Mutating a helical minibinder against a Bacteroides deaminase-reductase domain

The target is a Bacteroides protein annotated as containing a bacterial bifunctional deaminase-reductase C-terminal domain. Its binding site is formed by two helical stretches and their adjoining loops. All structures and binding effects described here are computational predictions, with no experimental measurement behind them.

Target sequence: MKIQIAAILSADGYLWEKAGGAPSAFHSGKYGTERLEEYTLPLSPYSSLIELLDERRQGRDVSYLAEATPETMELIRGLLLYRLADEIILYVLPHKQEKGICFAEPTALFGWELAEERPLKDGIRRKTYRRKG

Starting binder sequence: GREELLRRIRDLAENAEDNADFPRGLADLLFAVLDSGDPELIEAFQEAVREGIARLRRKGKSEESRMYIRLLREALDFVAKRAREMAARQ

This is the structural model for those sequences.
């Protein structure tokens, strides 16, 4: 079982507001996200953390994606508190937004490290963080 | 064993927010109680969760208390689901 958190951020670290106002950008591939869409089932703001812990305990062969939006941020906090999240993937856009919901740098959390940083097209950078243990 | 689970259940009712590993500790206890198959432990767990919710509500509302209450309510819902599944097999 694998759980990934993905976010589209402005250059100044805010959740990109246009990502939450349209069909999921991760499904459209707009930001180079096609591979995540292919292998994952979406988590909703109302997904049960206890059910996810039970599925992990059972060793189910399933992959989930939590897209960071204003509506899913409470779920994402729970995924981090329960140590359910395996990876955090940030798509950093080259544009400042100067307002909104700030997404904290994952290395500020205990046990997270930057595993990969890669430039994508159109000035977008993808940063992949993995939990060390 | 059974006595250790009862101790952890009583601790849940009295000290939920004081547990540094509360979210994982709650889940681990829930699964251990369900795996025991002991109806008395299951009922004691449910009573302890309800008491924990009531105590957190008396302490007032904060973002942290709201998250803990959500987790406790999810635990109750999960136990109720498993009880229905067990009854359906009998």

On the target, one stretch presents Leu49, Ile50 and Leu53 beside the charged Glu51, Asp54 and Arg57, following a loop from Pro45 to Ser48. The other runs from Glu74 to Tyr82. The 90-residue binder faces them with its second and fourth helices. Each round mutates the template, meaning the best design so far, and is judged against it. All mutations are in the binder.

Round 1 introduces Phe78Asn and Arg82Gln in the fourth helix, and the result is a large predicted loss. Phe78 lies against the target's Ile50, Glu51 and Asp54, while Arg82 sits near the like-charged target Arg57. The variant cannot be placed reliably. Exchanging a broad ring for a small amide probably costs more than removing the repulsion recovers.

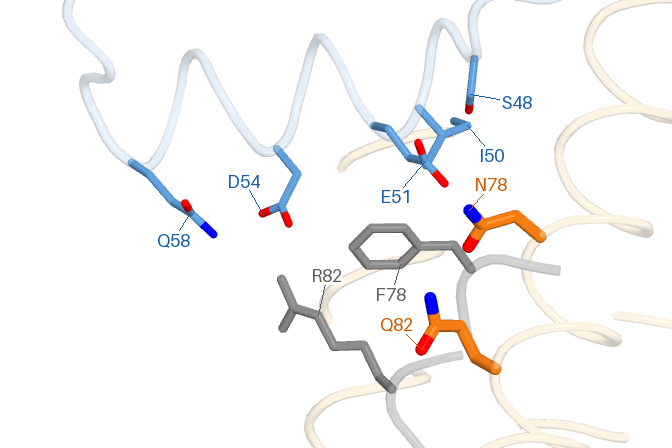
Phe78Asn and Arg82Gln near the target's Ile50, Glu51 and Asp54, with old side chains gray, new ones orange and target residues blue. These views use one predicted model apiece and draw its polar contacts as dashes; the text goes by what most predictions agree on, which may be fewer bonds.

In round 2, Pro23Ala and Glu63Leu bring a predicted gain and enter the template. Pro23, in the second helix, touches the target's Leu81 and Tyr82. Alanine keeps the Leu81 contact and forms a backbone hydrogen bond to Tyr82, plausibly because it has the amide hydrogen that proline lacks. Binder residues Ala20, Arg24 and Ala27 also engage this patch, while Leu63, in the fourth helix, only grazes the target.

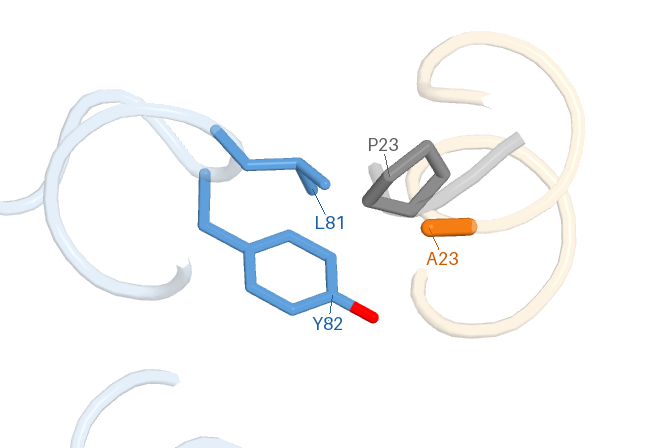
Pro23Ala beside the target's Leu81 and Tyr82.

Round 3 pairs Phe78Tyr with Lys81Glu, for a predicted loss. Tyrosine retains contact with the target's Ile50 and Glu51 and hydrogen bonds to Asp54. Glutamate, however, gives up the lysine's salt bridge to target Glu51. Reversing a charge beside this acidic surface is a likely cost, although the tyrosine may share responsibility.

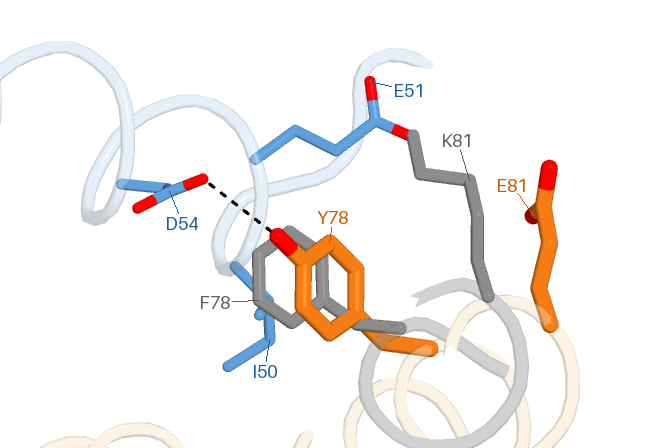
Phe78Tyr and Lys81Glu with the target's Ile50, Glu51 and Asp54.

Glu14Arg, Met67Leu, Leu71Val and Glu74Asn together yield a predicted gain in round 4 and are carried forward. Leu67 adds the target's Gly78 to the methionine's contacts with Glu74 and Arg77. Val71 keeps target Tyr82 but releases Leu49, and Asn74 preserves a hydrogen bond to the Leu49 backbone. Residue 14, in the first helix, stays off the interface. Smaller side chains may let the fourth helix seat more closely, but no single mutation can be credited.

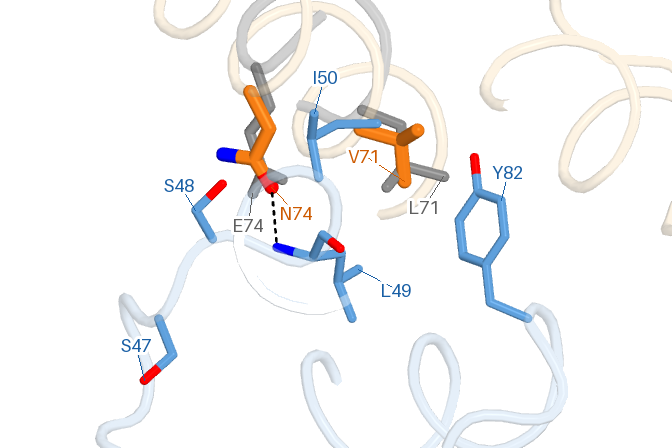
Glu74Asn and Leu71Val near the target's Ser48, Leu49, Ile50 and Tyr82.

Round 5 tests Ala20Ile and Leu30Arg, which cause a large predicted loss. In the template, the loop residue Ala20 touches the target's Leu81, and Leu30 in the second helix meets Ile50. No dependable binding arrangement emerges, perhaps because arginine brings a charge into a hydrophobic contact.

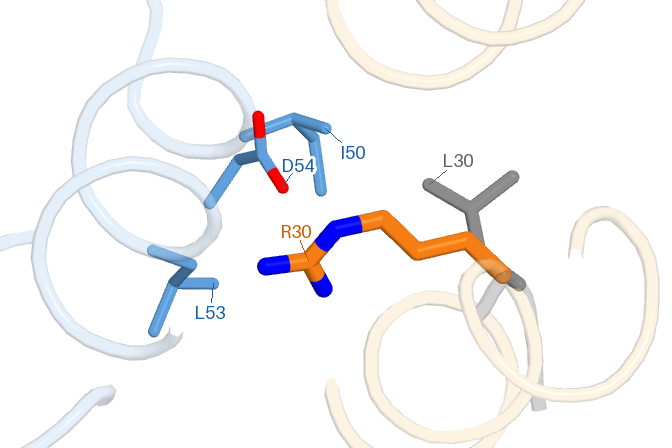
Leu30Arg near the target's Ile50, Leu53 and Asp54, with the variant laid onto the earlier design's pose.

With Arg66Glu and Ala75Trp, round 6 produces a large predicted loss and an uncertain complex. Arg66 forms a salt bridge with the target's Glu74, which a glutamate would repel. Ala75 just reaches target Ile50, where tryptophan may not fit. Either fourth-helix change could account for the result.

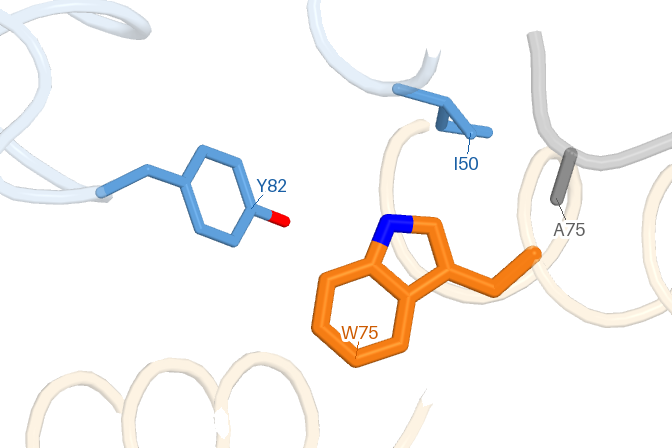
Ala75Trp near the target's Ile50 and Tyr82.

Round 7 makes Leu5Ile and Arg70Met, and the predicted loss is large. Residue 5 has no lasting contact in either form, which directs suspicion to position 70. There arginine hydrogen bonds to the backbone of the target's Pro45 and Ser47, touches Leu75 and forms a salt bridge with Glu74. Methionine, uncharged and unable to donate those bonds, merely rests against target Glu74.

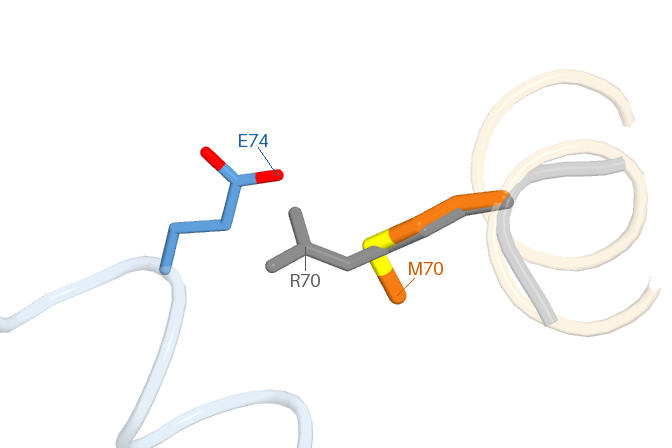
Arg70Met beside the target's Glu74, with the old binder laid onto the new pose.

Leu26Gln and Asn74Arg, in round 8, give a large predicted loss. Asn74 fits against the target's Ser48 and Ile50 while bonding to the Leu49 backbone. Arginine bonds to the Ser47 backbone instead, and the binder's Arg70 loses its hydrogen bonds to that loop, suggesting that the two long side chains compete. Gln26 also forfeits a light contact with target Tyr82.

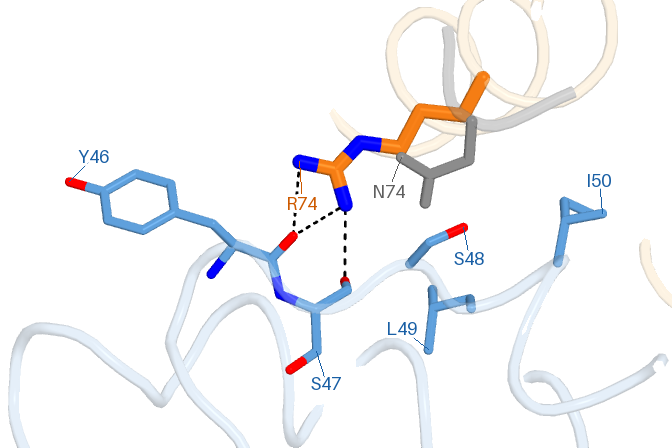
Asn74Arg beside the target's Ser47, Ser48, Leu49 and Ile50.

Round 9 combines Ala23Met, Phe31Tyr, Arg66Lys and Leu67Ile, at a large predicted loss. Phe31, in the second helix, covers the target's Leu53, Asp54 and Arg57, whereas tyrosine hydrogen bonds to Asp54 and leaves Leu53. Lys66 loses the salt bridge to target Glu74, Ile67 retains only Arg77, and Met23 lets go of Leu81. Even conservative substitutions appear to loosen the fit when combined.

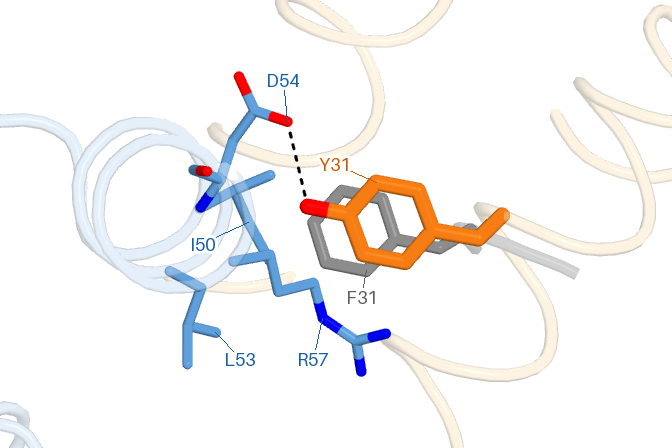
Phe31Tyr with the target's Leu53, Asp54 and Arg57.

In round 10, Arg24Tyr and Tyr68Phe lead to a predicted loss. Arg24 only skims the target's Leu81, Tyr82 and Arg83, while tyrosine settles against Leu53 and Tyr82 and bonds to the latter's backbone. Phe68 gives up target Leu81, and the binder's Ala23 and Leu30 lose contacts too. The new ring may displace its neighbors, though the contacts leave the cause unclear.

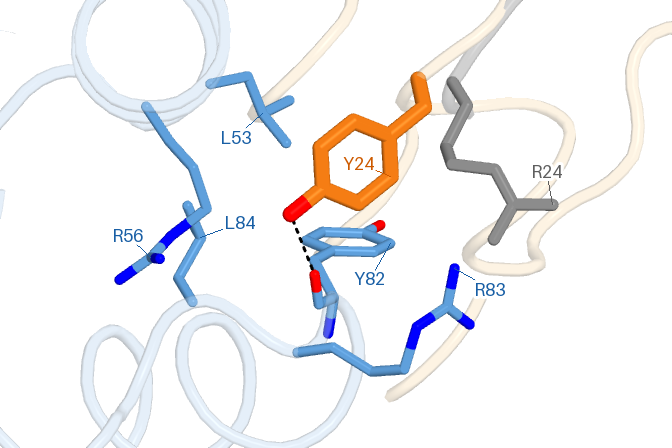
Arg24Tyr near the target's Leu53, Tyr82 and Arg83, with the old binder laid onto the new pose.

Ala23Leu and Glu64Phe leave the prediction essentially unchanged in round 11, and the template stands. Leu23 keeps the backbone hydrogen bond and contact with the target's Tyr82, but not Leu81. Phe64 abandons the glutamate's salt bridge with target Arg77 and finds no partner. That bridge seems dispensable, unless the two mutations offset each other.

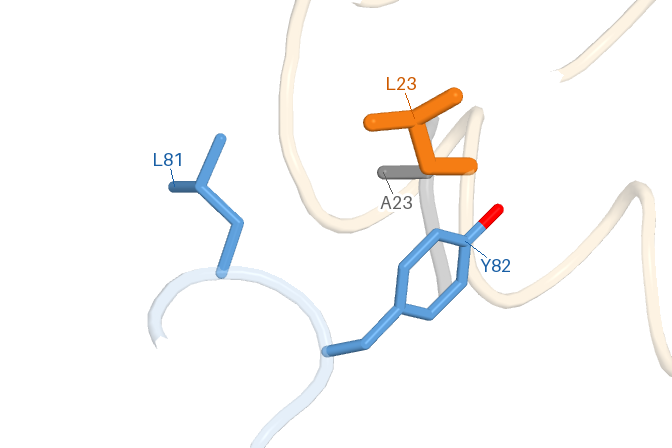
Ala23Leu beside the target's Leu81 and Tyr82.

Round 12 introduces Arg24Gln and Tyr68Lys, a predicted gain that becomes the template. Gln24 brushes the target's Leu53 and removes a positive charge near Arg83. Lys68 trades the tyrosine's contact with target Leu81 for a hydrogen bond to Tyr82 involving backbone. The binder's Phe22, Ala27 and Leu63 now meet the target's Tyr82, Leu53 and Arg77, respectively. Ala23 and Leu30 shed the same contacts as in round 10, so those losses alone cannot explain that earlier result.

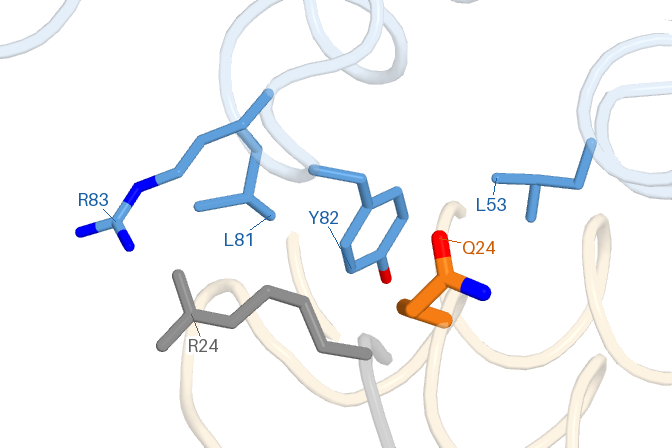
Arg24Gln near the target's Leu53, Leu81, Tyr82 and Arg83.

Round 13 tries Ala23Arg with Phe78Ile and incurs a large predicted loss, leaving the binder's placement unresolved. Arginine puts a long cation where alanine touches the target's Tyr82, next to the positive Arg83. Isoleucine is hydrophobic but probably cannot span target Ile50, Glu51 and Asp54 as the ring does.

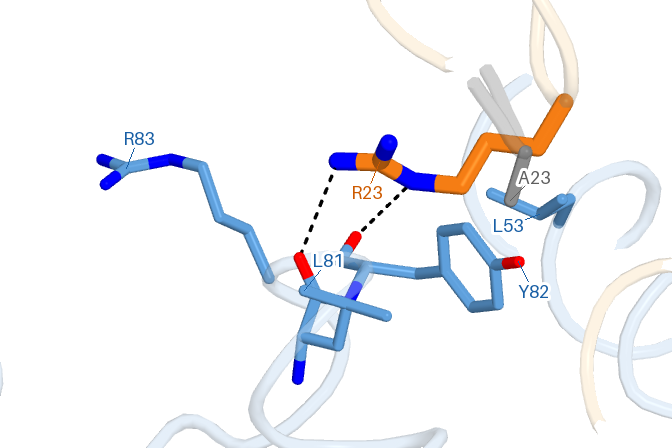
Ala23Arg near the target's Leu81, Tyr82 and Arg83.

For Phe31Asp and Arg70Tyr, in round 14, the outcome is a large predicted loss. Asp31 forms a salt bridge with the target's Arg57 but sits near the like-charged Asp54 and no longer covers Leu53. Tyr70 bonds to the backbone of target Pro45 and Ser47, yet cannot pair its charge with Glu74 as arginine does. The new polar contacts apparently fail to repay what is removed.

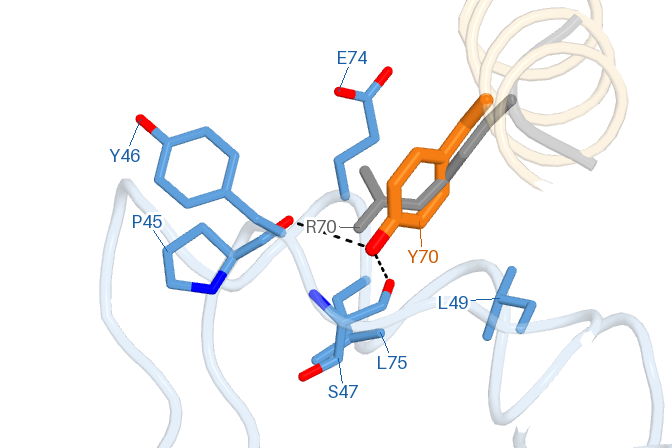
Arg70Tyr among the target's Pro45, Ser47, Leu49, Glu74 and Leu75.

Round 15 brings together Phe31Arg, Leu63Tyr, Lys68Leu and Arg70Asp, with a predicted loss. Arg31 pairs with the target's Asp54 but leaves Leu53, Leu68 drops the hydrogen bond to Tyr82, and Asp70 faces the like charge of Glu74. Tyr63 extends from target Arg77 to Glu74, and the binder's Asp18 and Ala20 reach Tyr82. These additions may be why the loss is milder than in round 14.

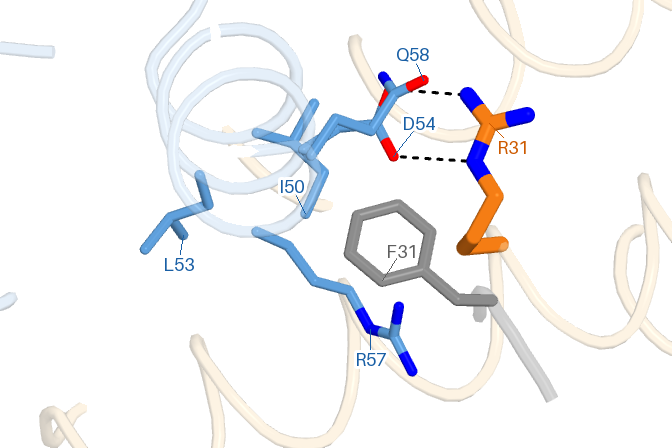
Phe31Arg with the target's Leu53, Asp54 and Arg57.

Leu63Lys and Asn74Arg result in a large predicted loss in round 16, with no trustworthy model of the complex. Lysine places a positive charge where leucine lies along the target's Arg77. Arginine replaces the compact amide bonded to the target's Leu49 backbone. Its recurrence from round 8 suggests a poor fit, although it is never tested alone.

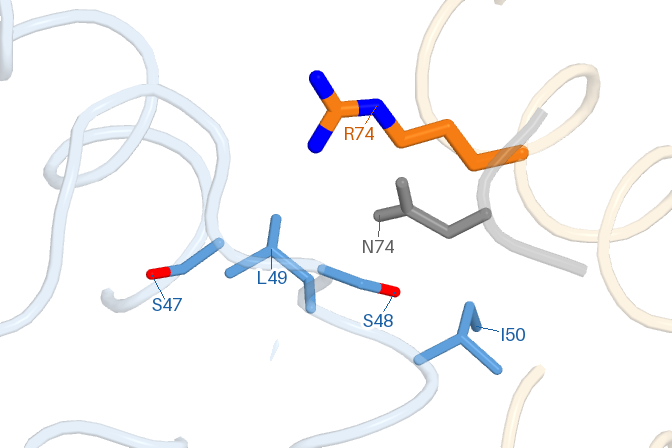
Asn74Arg near the target's Ser47, Ser48, Leu49 and Ile50.

Round 17 applies Ala23Tyr, Leu26Glu, Leu30Ala and Phe78Leu, and a large predicted loss follows. Tyr23 adds the target's Leu81 to its Tyr82 contact. However, Leu78 holds only target Ile50, losing Glu51 and Asp54, while Glu26 withdraws from Ile50 and Ala30 remains marginal. The hydrophobic cover around that isoleucine probably becomes too thin.

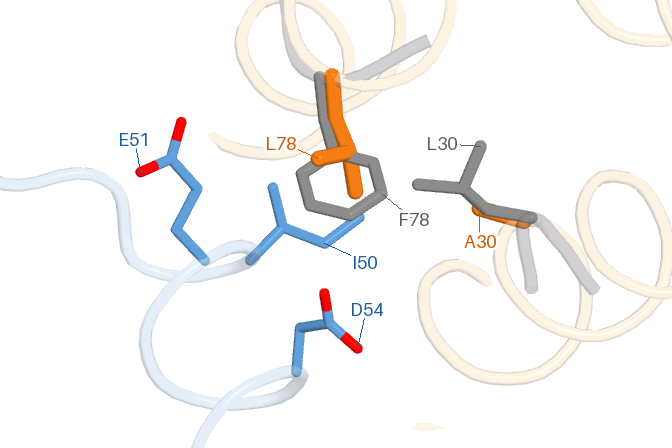
Phe78Leu and Leu30Ala near the target's Ile50, Glu51 and Asp54.

In round 18, Asn19Phe, Arg70Asn, Ala75Leu and Phe78Trp give a large predicted loss and no credible bound position. The loop residue Asn19 makes only glancing contact with the target's Tyr82. Asn70 lacks the arginine's reach and charge for target Pro45 and Glu74, while Leu75 and Trp78 may crowd target Ile50. Their separate effects are unknown.

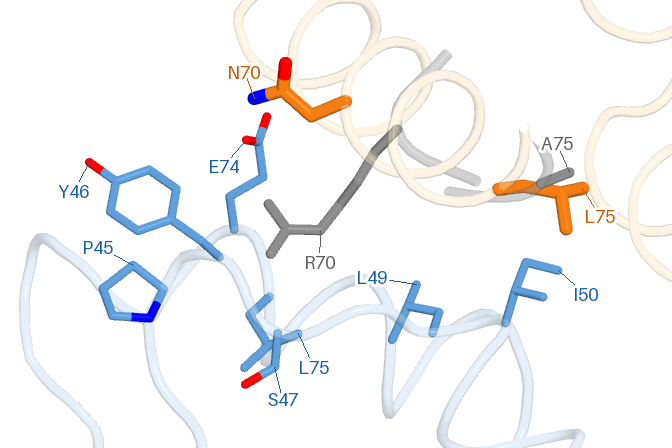
Arg70Asn and Ala75Leu near the target's Pro45, Ile50 and Glu74, with the variant laid onto the earlier design's pose.

The best design is the template from round 12, a large predicted gain over the start with a confidently modelled interface. It carries Glu14Arg, Pro23Ala, Arg24Gln, Glu63Leu, Met67Leu, Tyr68Lys, Leu71Val and Glu74Asn.

Final binder sequence: GREELLRRIRDLARNAEDNADFAQGLADLLFAVLDSGDPELIEAFQEAVREGIARLRRKGKSLESRLKIRVLRNALDFVAKRAREMAARQ

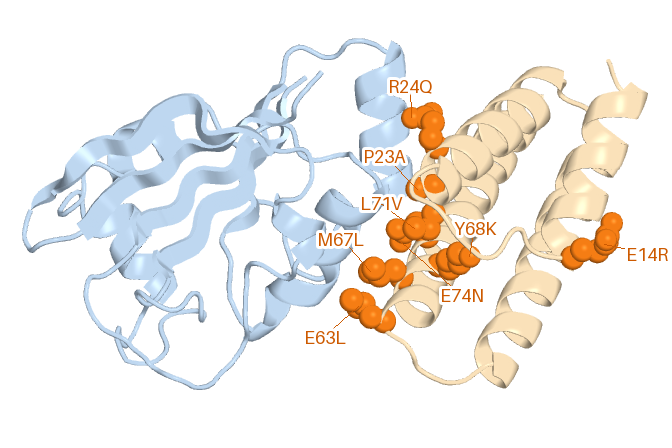
The final complex, with the target pale blue, the binder pale orange and side chains that differ from the start as orange spheres.

Because mutations always arrive in groups, preferences at single positions remain inferences. The predictions favor phenylalanine at binder positions 31 and 78, covering the target's helix from Ile50 to Arg57, with compact Val71 and Ala75 beside target Ile50. They favor positive partners for the target's acids: Arg66 and Arg70 for Glu74, and Lys81 for Glu51. Binder Arg70 and the short, neutral Asn74 also supply hydrogen bonds to the target backbone at Pro45 and Leu49. Around the target's Arg77 and Tyr82, the preferred binder residues are hydrophobic Phe22, Leu63 and Leu67, alanine or leucine at 23, and Lys68 accompanied by Gln24. The changes to avoid are replacing either central phenylalanine, removing or reversing the paired positive charges, placing arginine at 74, and introducing charge or extra bulk beside the target's Ile50.